The target is a DUF2867 domain-containing protein from Actinomycetota, and the sequence shown may be one domain of it. Its binding site is a mostly helical surface of aromatic and aliphatic side chains, interspersed with glycines. A loop adds a phenylalanine and an arginine, and a second arginine sits on a helix.

Target sequence: MTEQLPFLDEHRIVVPADAETTWRAVNQVVERFSGRLATGYAWAVGAADLKAAGPRPLAEGSTVPGFRVAAAEPPRLLALAGRHRFSEYRLTFRLEPGPEGQTLVRAESRARFPGVFGAGYRLLVIGSGGHVLGMRRMLGTIARLARN

The starting design, a 72-residue minibinder: SIEEQARFHERLAREIFEVMIKAKSPEEAAEAKKEETAKVKAKHVEVTDEQLKNYAILGTVMEFIYKFINGQ

In silico complex, binder last:
């Protein structure tokens, strides 16, 4: 068993809500991975997990297209893992105390890109700026959802 | 060698990517990908069908990234 995938990056946002509210928003955003376009992407790249299934609220063993929950410790930690034709990856959300009762959300990405096709995939996704843009949009959506 | 294969595949992916990023619309990007993929297949006749499938999937990924970055 691989102990840990190589660190890729980490993105952060201060969410104007407490940890419990922020936790629900994180869960809602992860459920959006079951949208039509995200599902189609997961199918195209041959993701190991292709369907939304398992416990809800999200807990260890829950799946969405592209990811399986490897660990869930409400309201502080949600670790997602996945694998497809070109990459093996982990996305971990950590919710920590922020200023004035708010919540700091840290989204850590770890991944490997095996082989020549993995290197090509890395260039397309990481080298284009698509990954960074996606992470920033996801965190912004978490913050917006936490206000409702 | 693995390094030689990596350089070869990176060149092929870059060729397709460069054509796609010059497109002014999703329709132009899709056509450019189709045309460039055909050139890659014709140019590298020793490339297996399985390798071509991987290039096609990477091309699809490129289309998703292009549309995503450009707000479509």
């Amino acid at each position: 068993m691989t102990e840990q995938l190589p660190f890729l990056d980490e993105h952060r946002i201060v969410v104007p809500a407490d940890a419990e509210t922020t936790w629900r928003a994180v869960n809602q955003v992860v459920e959006r991975f079951s949208g039509r376009l995200a599902t189609g992407y997961a199918w195209a790249v041959g993701a190991a997990d292709l369907k939304a299934a398992g416990p809800r609220p999200l807990a260890e063993g829950s799946t969405v297209p592209g990811f399986r929950v490897a660990a869930a410790e409400p309201p502080r930690l949600l670790a997602l893992a996945g694998r497809h034709r070109f990459s093996e990856y982990r996305l971990t959300f950590r919710l920590e105390p922020g200023p004035e009762g708010q919540t700091l959300v840290r989204a850590e990405s770890r991944a490997r890109f095996p082989g020549v096709f993995g290197a090509g995939y890395r260039l397309l996704v990481i080298g284009s700026g698509g990954h960074v843009l996606g992470m920033r949009r996801m965190l912004g959506t978490i913050a917006r959802l936490a206000r409702n | 060698s693995i390094e030689e294969q990596a350089r070869f595949h990176e060149r092929l992916a870059r060729e397709i990517f460069e054509v796609m990023i010059k497109a002014k619309s999703p329709e132009e990007a899709a056509e450019a990908k189709k045309e460039e993929t055909a050139k890659v297949k014709a140019k590298h006749v020793e490339v297996t069908d399985e390798q071509l499938k991987n290039y096609a999937i990477l091309g699809t990924v490129m289309e998703f990234i292009y549309k995503f970055i450009n707000g479509q």

Each variant is made from the reference, the best design so far, and compared with it. All structures and outcomes come from computation, with no experimental measurement.

## Variant 1: Q5Y

Q5, on binder helix 1, only grazes target V116. The Q5Y replacement has no expected effect on affinity. The tyrosine finds no lasting contact, which probably leaves its ring nothing to contribute.

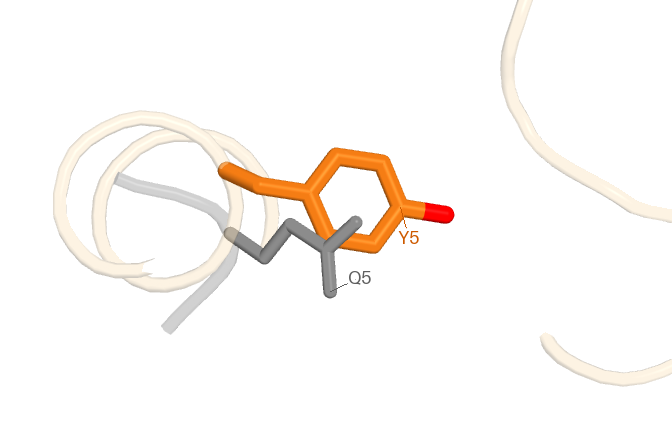
Q5Y, with the old binder overlaid on the new pose and no target residue near enough to draw; close-ups show old side chains in gray, new ones in orange and target residues in blue. Dashes in these pictures mark polar contacts in a single prediction; the description keeps to bonds found in a majority of the models.

## Variant 2: A38E

A38, on binder helix 2, has no stable contact with the target. A38E is predicted to be neutral for affinity. The glutamate makes none either, so its charge appears to lie outside the interface.

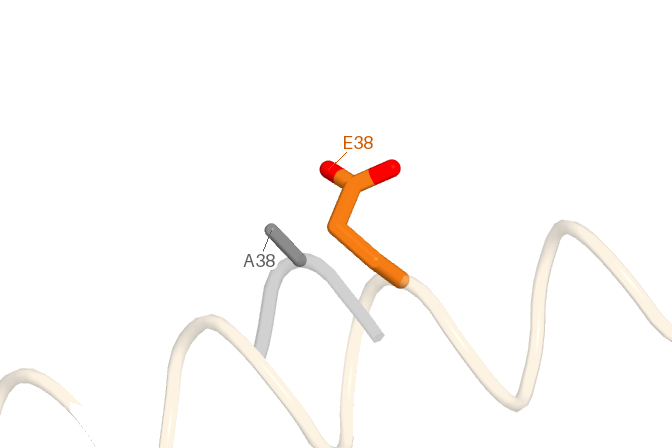
A38E, with no target residue close enough to show.

## Variant 3: Y55W/F68V

On binder helix 3, Y55 rests against target F117, and F68 against target L133, G134 and R137. Think of Y55W/F68V as a downgrade to predicted binding. The variant cannot be placed reliably on the target. Loss of the F68 ring is a plausible cause, though the bulkier tryptophan may contribute.

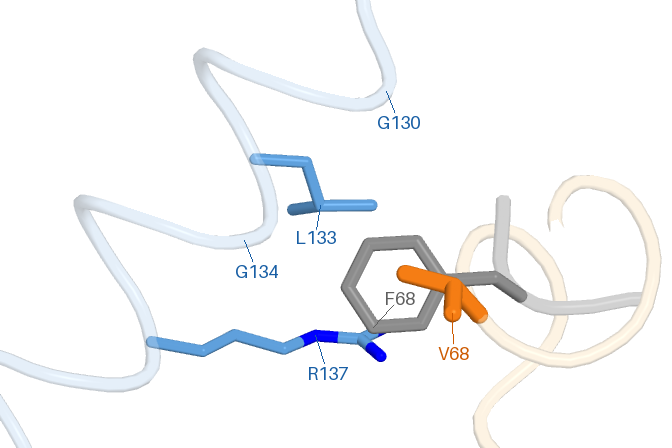
F68V with target G130, L133, G134 and R137.

## Variant 4: K53D/I65L

On binder helix 3, K53 brushes target R85 and I65 lies against target V125. The predicted effect of K53D/I65L on affinity is detrimental. No dependable pose emerges, so contacts cannot explain the result. An acid near an arginine looks attractive, but this pair does not test it separately.

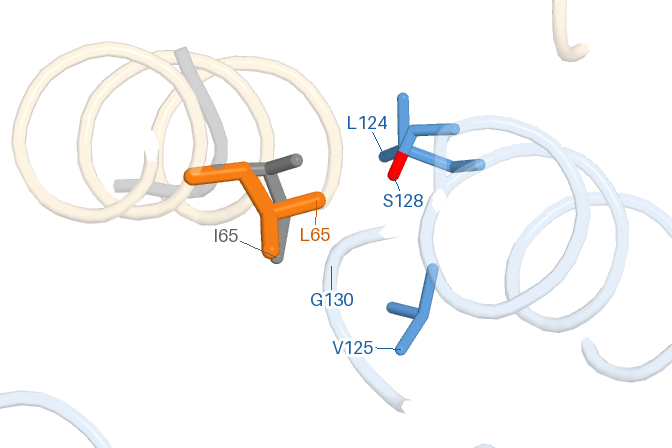
I65L with target L124, V125, S128 and G130.

## Variant 5: F68I

Here binder F68, which covers target L133, G134 and R137, changes alone. F68I reduces predicted affinity, and the binder's placement becomes uncertain. Isoleucine is still hydrophobic, so this patch probably needs the reach and flat face of a ring, which valine also lacks.

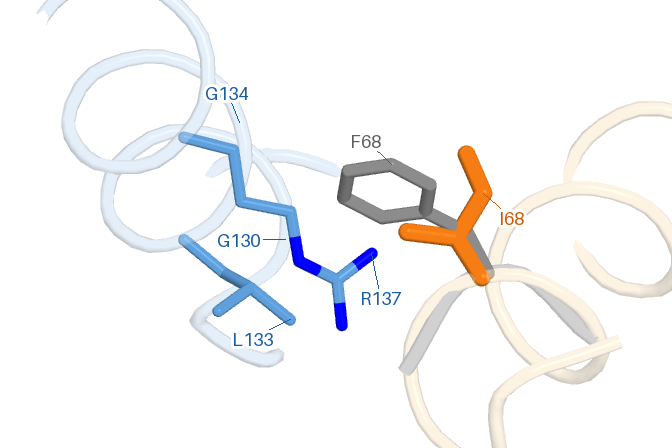
F68I beside target G130, L133, G134 and R137.

## Variant 6: Y55F

Y55F removes the hydroxyl from a binder ring that touches target F117. It is a neutral replacement for modelled binding. Phenylalanine keeps the contact, suggesting that the hydroxyl adds little.

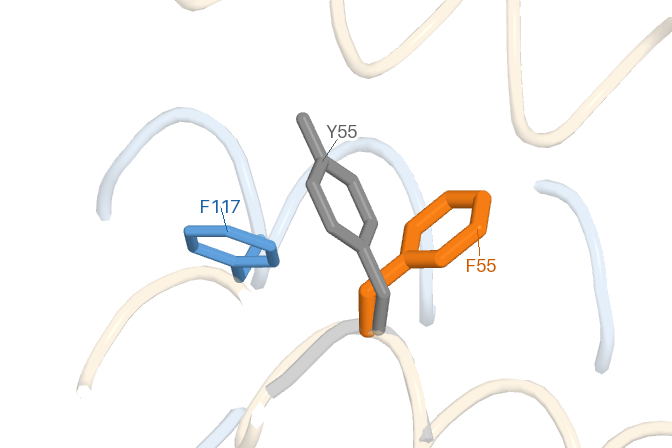
Y55F beside target F117.

## Variant 7: F17S/L58R

F17, on binder helix 1, touches target L124, while L58 on helix 3 sits among target F86, Y121 and L124. The expected effect of F17S/L58R on affinity is harmful. No reliable complex is obtained. Placing a charge among hydrophobic side chains is likely costly, as removing the F17 ring may be.

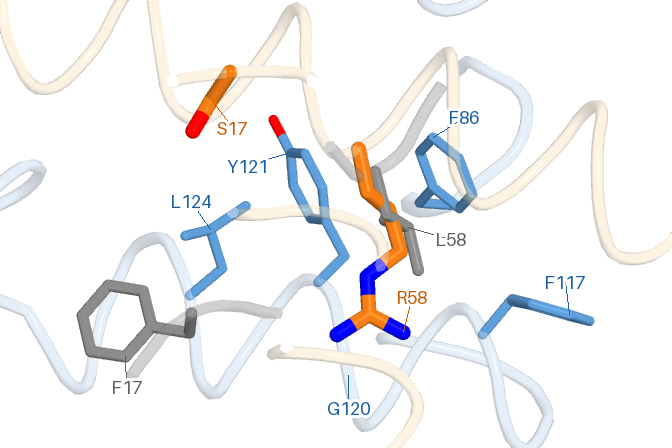
F17S/L58R with target F86, F117, G120, Y121 and L124.

## Variant 8: V47A/F64S

V47, in a binder loop, has no persistent target contact, and F64 on helix 3 leans on target Y41. V47A/F64S leaves predicted affinity about the same. Serine still touches Y41, so a ring at 64 seems dispensable in this setting. The starting design remains the reference.

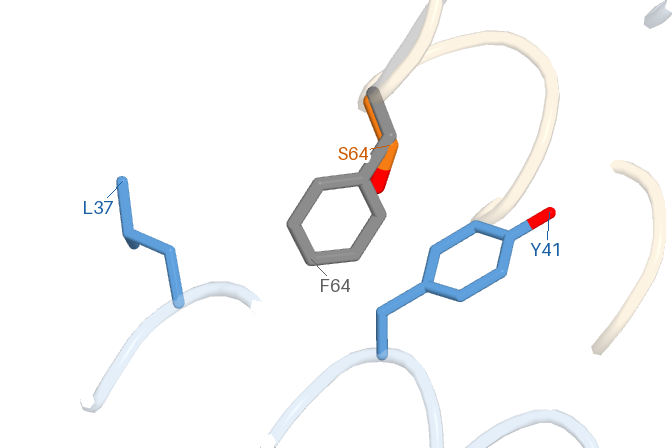
F64S with target L37 and Y41.

## Variant 9: Q51E/Y55I

Binder Q51 and Y55, a turn apart on helix 3, both contact target F117. Think of Q51E/Y55I as a large upgrade to predicted binding; this variant becomes the reference.

Both new residues still touch F117, and binder A6 gains contact with target A119. A smaller side chain at 55 may let the binder settle closer, and glutamate may suit a site bearing arginines, although no salt bridge appears. Neither replacement can be credited alone.

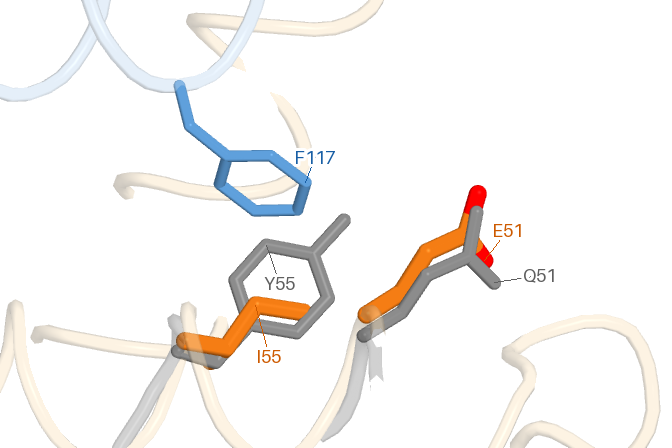
Q51E/Y55I beside target F117.

## Variant 10: L58Y/V61F

Binder L58 meets target F86, Y121 and L124, and V61, a turn along helix 3, meets target Y41 and Y121. The computed effect of L58Y/V61F on affinity is strongly detrimental.

Y58 keeps the leucine's partners, adds target G120 and hydrogen-bonds to the backbone of target F117. F61 trades Y41 for target V125. Further along, the backbone of binder I69 gains a hydrogen bond to target R137, but binder I65 and F68 lose target L124 and L133, respectively. The added bulk probably shifts the helix, at a cost the hydrogen bonds do not repay.

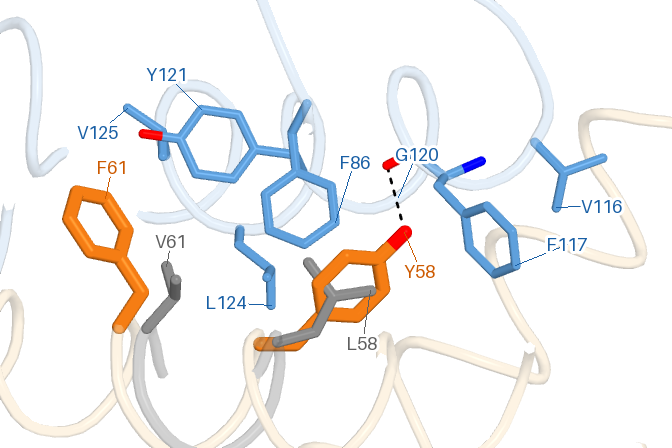
L58Y/V61F with target F86, F117, G120, Y121, L124 and V125.

## Variant 11: I57W

I57, on binder helix 3, lies against the target loop residues R85 and F86. I57W greatly reduces predicted affinity. Tryptophan keeps both contacts and reaches target W43 and A44, but binder N54 loses its hydrogen bond to R85. The large ring likely disturbs the fit around this loop.

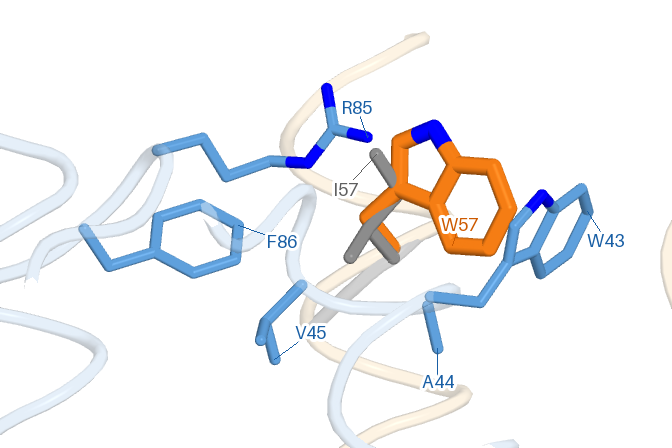
I57W with target W43, A44, V45, R85 and F86.

## Variant 12: E10D

E10, on binder helix 1, makes only glancing contact with target L124. E10D is an upgrade to modelled binding and joins Q51E/Y55I in the reference.

Aspartate sits against target G120 and L124, and binder F64 picks up target G40. The charge is unchanged, so length is the likely explanation: a shorter side chain may fit better where glycine leaves the target's backbone exposed.

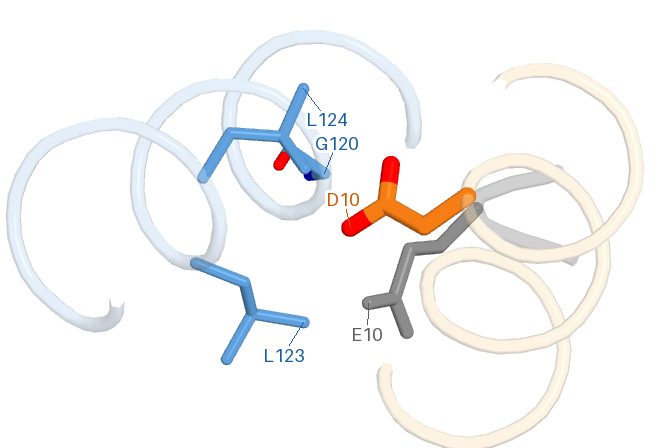
E10D with target G120, L123 and L124.

## Variant 13: A6H

A6, on binder helix 1, touches target A119. The expected effect of A6H on affinity is unfavorable. Histidine contacts target G120 and L123 instead, and binder I2, Q5 and H9 all lose target V116. Binder I55 and I57 gain packing against target F117 and V45, respectively, but the larger residue seems to lever the start of helix 1 away.

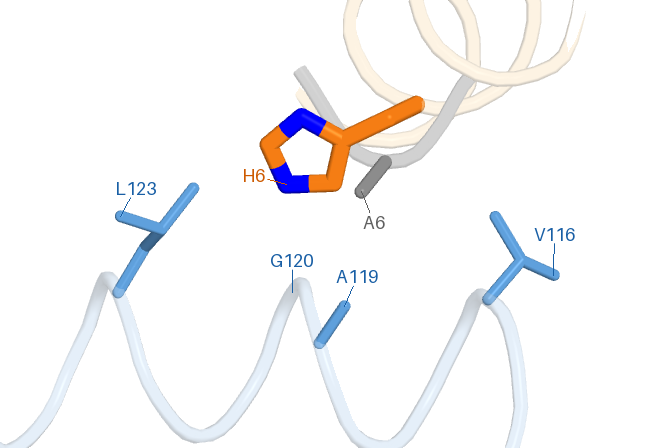
A6H with target V116, A119, G120 and L123.

## Variant 14: L58A/F64Y

Binder L58 nestles among target F86, Y121 and L124, while F64 covers target L37, G40 and Y41. L58A/F64Y lowers computed affinity. Y64 keeps those contacts and hydrogen-bonds to the G40 backbone. A58 scarcely reaches L124, which binder V61 now touches. The space left by leucine is the likelier cause, though the two replacements are not separated.

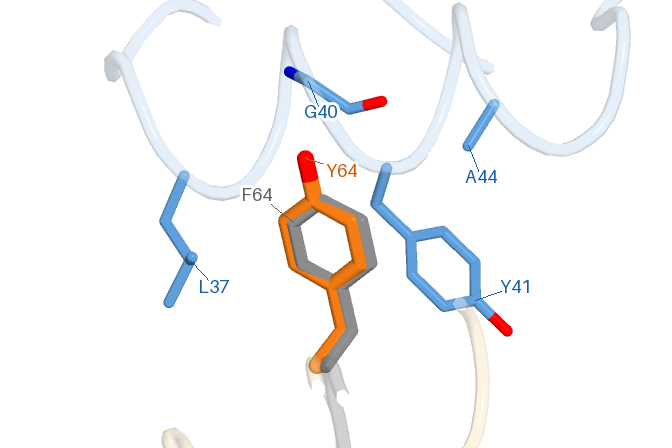
F64Y with target L37, G40, Y41 and A44.

## Variant 15: R7I/L58S

R7, on binder helix 1, skims target L123, and binder L58 contacts target F86, Y121 and L124. Think of R7I/L58S as a downgrade to expected binding. I7 is just as peripheral as the arginine, while S58 loses Y121 and only brushes the other two. Binder V61 again reaches L124, apparently without making up for the lost hydrophobic packing.

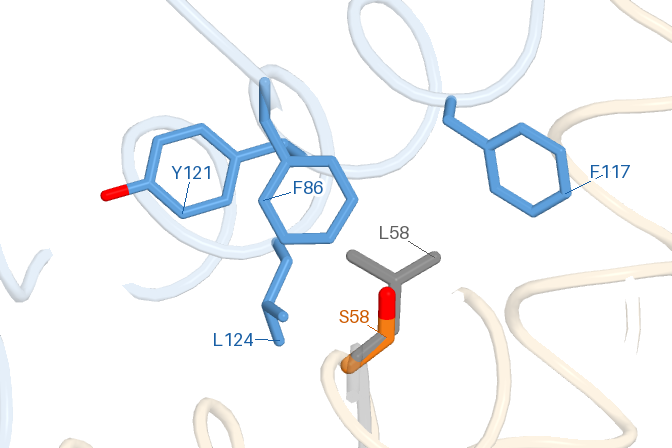
L58S with target F86, F117, Y121 and L124.

## Variant 16: I55L/I57F

In the current reference, binder I55 lightly touches target F117, and I57 rests on target R85 and F86. The predicted effect of I55L/I57F on affinity is severely detrimental.

F57 keeps the loop contacts and, along with binder F64, reaches target A44. Binder L55 and L58 now press against F117. Target L124 gains binder V61 but loses D10 and L58. As with tryptophan, a ring at 57 may push the interface out of register, although I55L could share the blame.

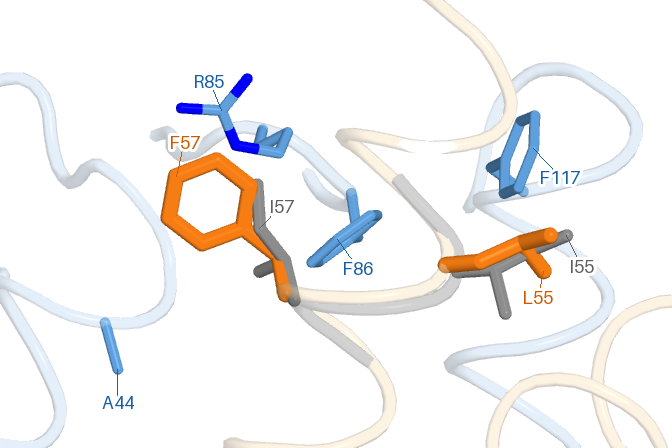
I55L/I57F with target A44, R85, F86 and F117.

## The resulting design

The best design carries E10D/Q51E/Y55I. It is predicted to bind far better than the start, and its interface is modelled with confidence.

Final sequence: SIEEQARFHDRLAREIFEVMIKAKSPEEAAEAKKEETAKVKAKHVEVTDEELKNIAILGTVMEFIYKFINGQ

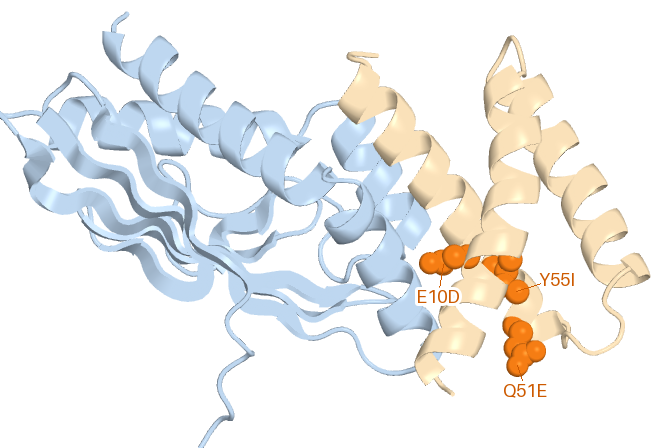
The final complex, with the target pale blue, the binder pale orange and the side chains changed by E10D/Q51E/Y55I as orange spheres.

## What the target wants

The predictions favor a binder whose helix 3 presents a closely fitted hydrophobic face. L58 sits at its center against target F86, Y121 and L124, supported by binder V61, M62 and I65. Toward one end, an aromatic F68 covers target L133 and G134. Toward the other, I57 and N54 meet the target loop, with N54 hydrogen-bonded to R85, and E51 and I55 are favored as a pair near target F117. Binder position 64 appears more tolerant.

On helix 1, the predictions favor short side chains facing target A119 and G120: alanine at 6 and aspartate at 10.

They disfavor rings at binder position 57, histidine at 6 and smaller branched residues at 68. Every variant replacing L58 also fares worse, though always with a second replacement present. Extra contacts or hydrogen bonds are not expected to help when they cost the existing packing.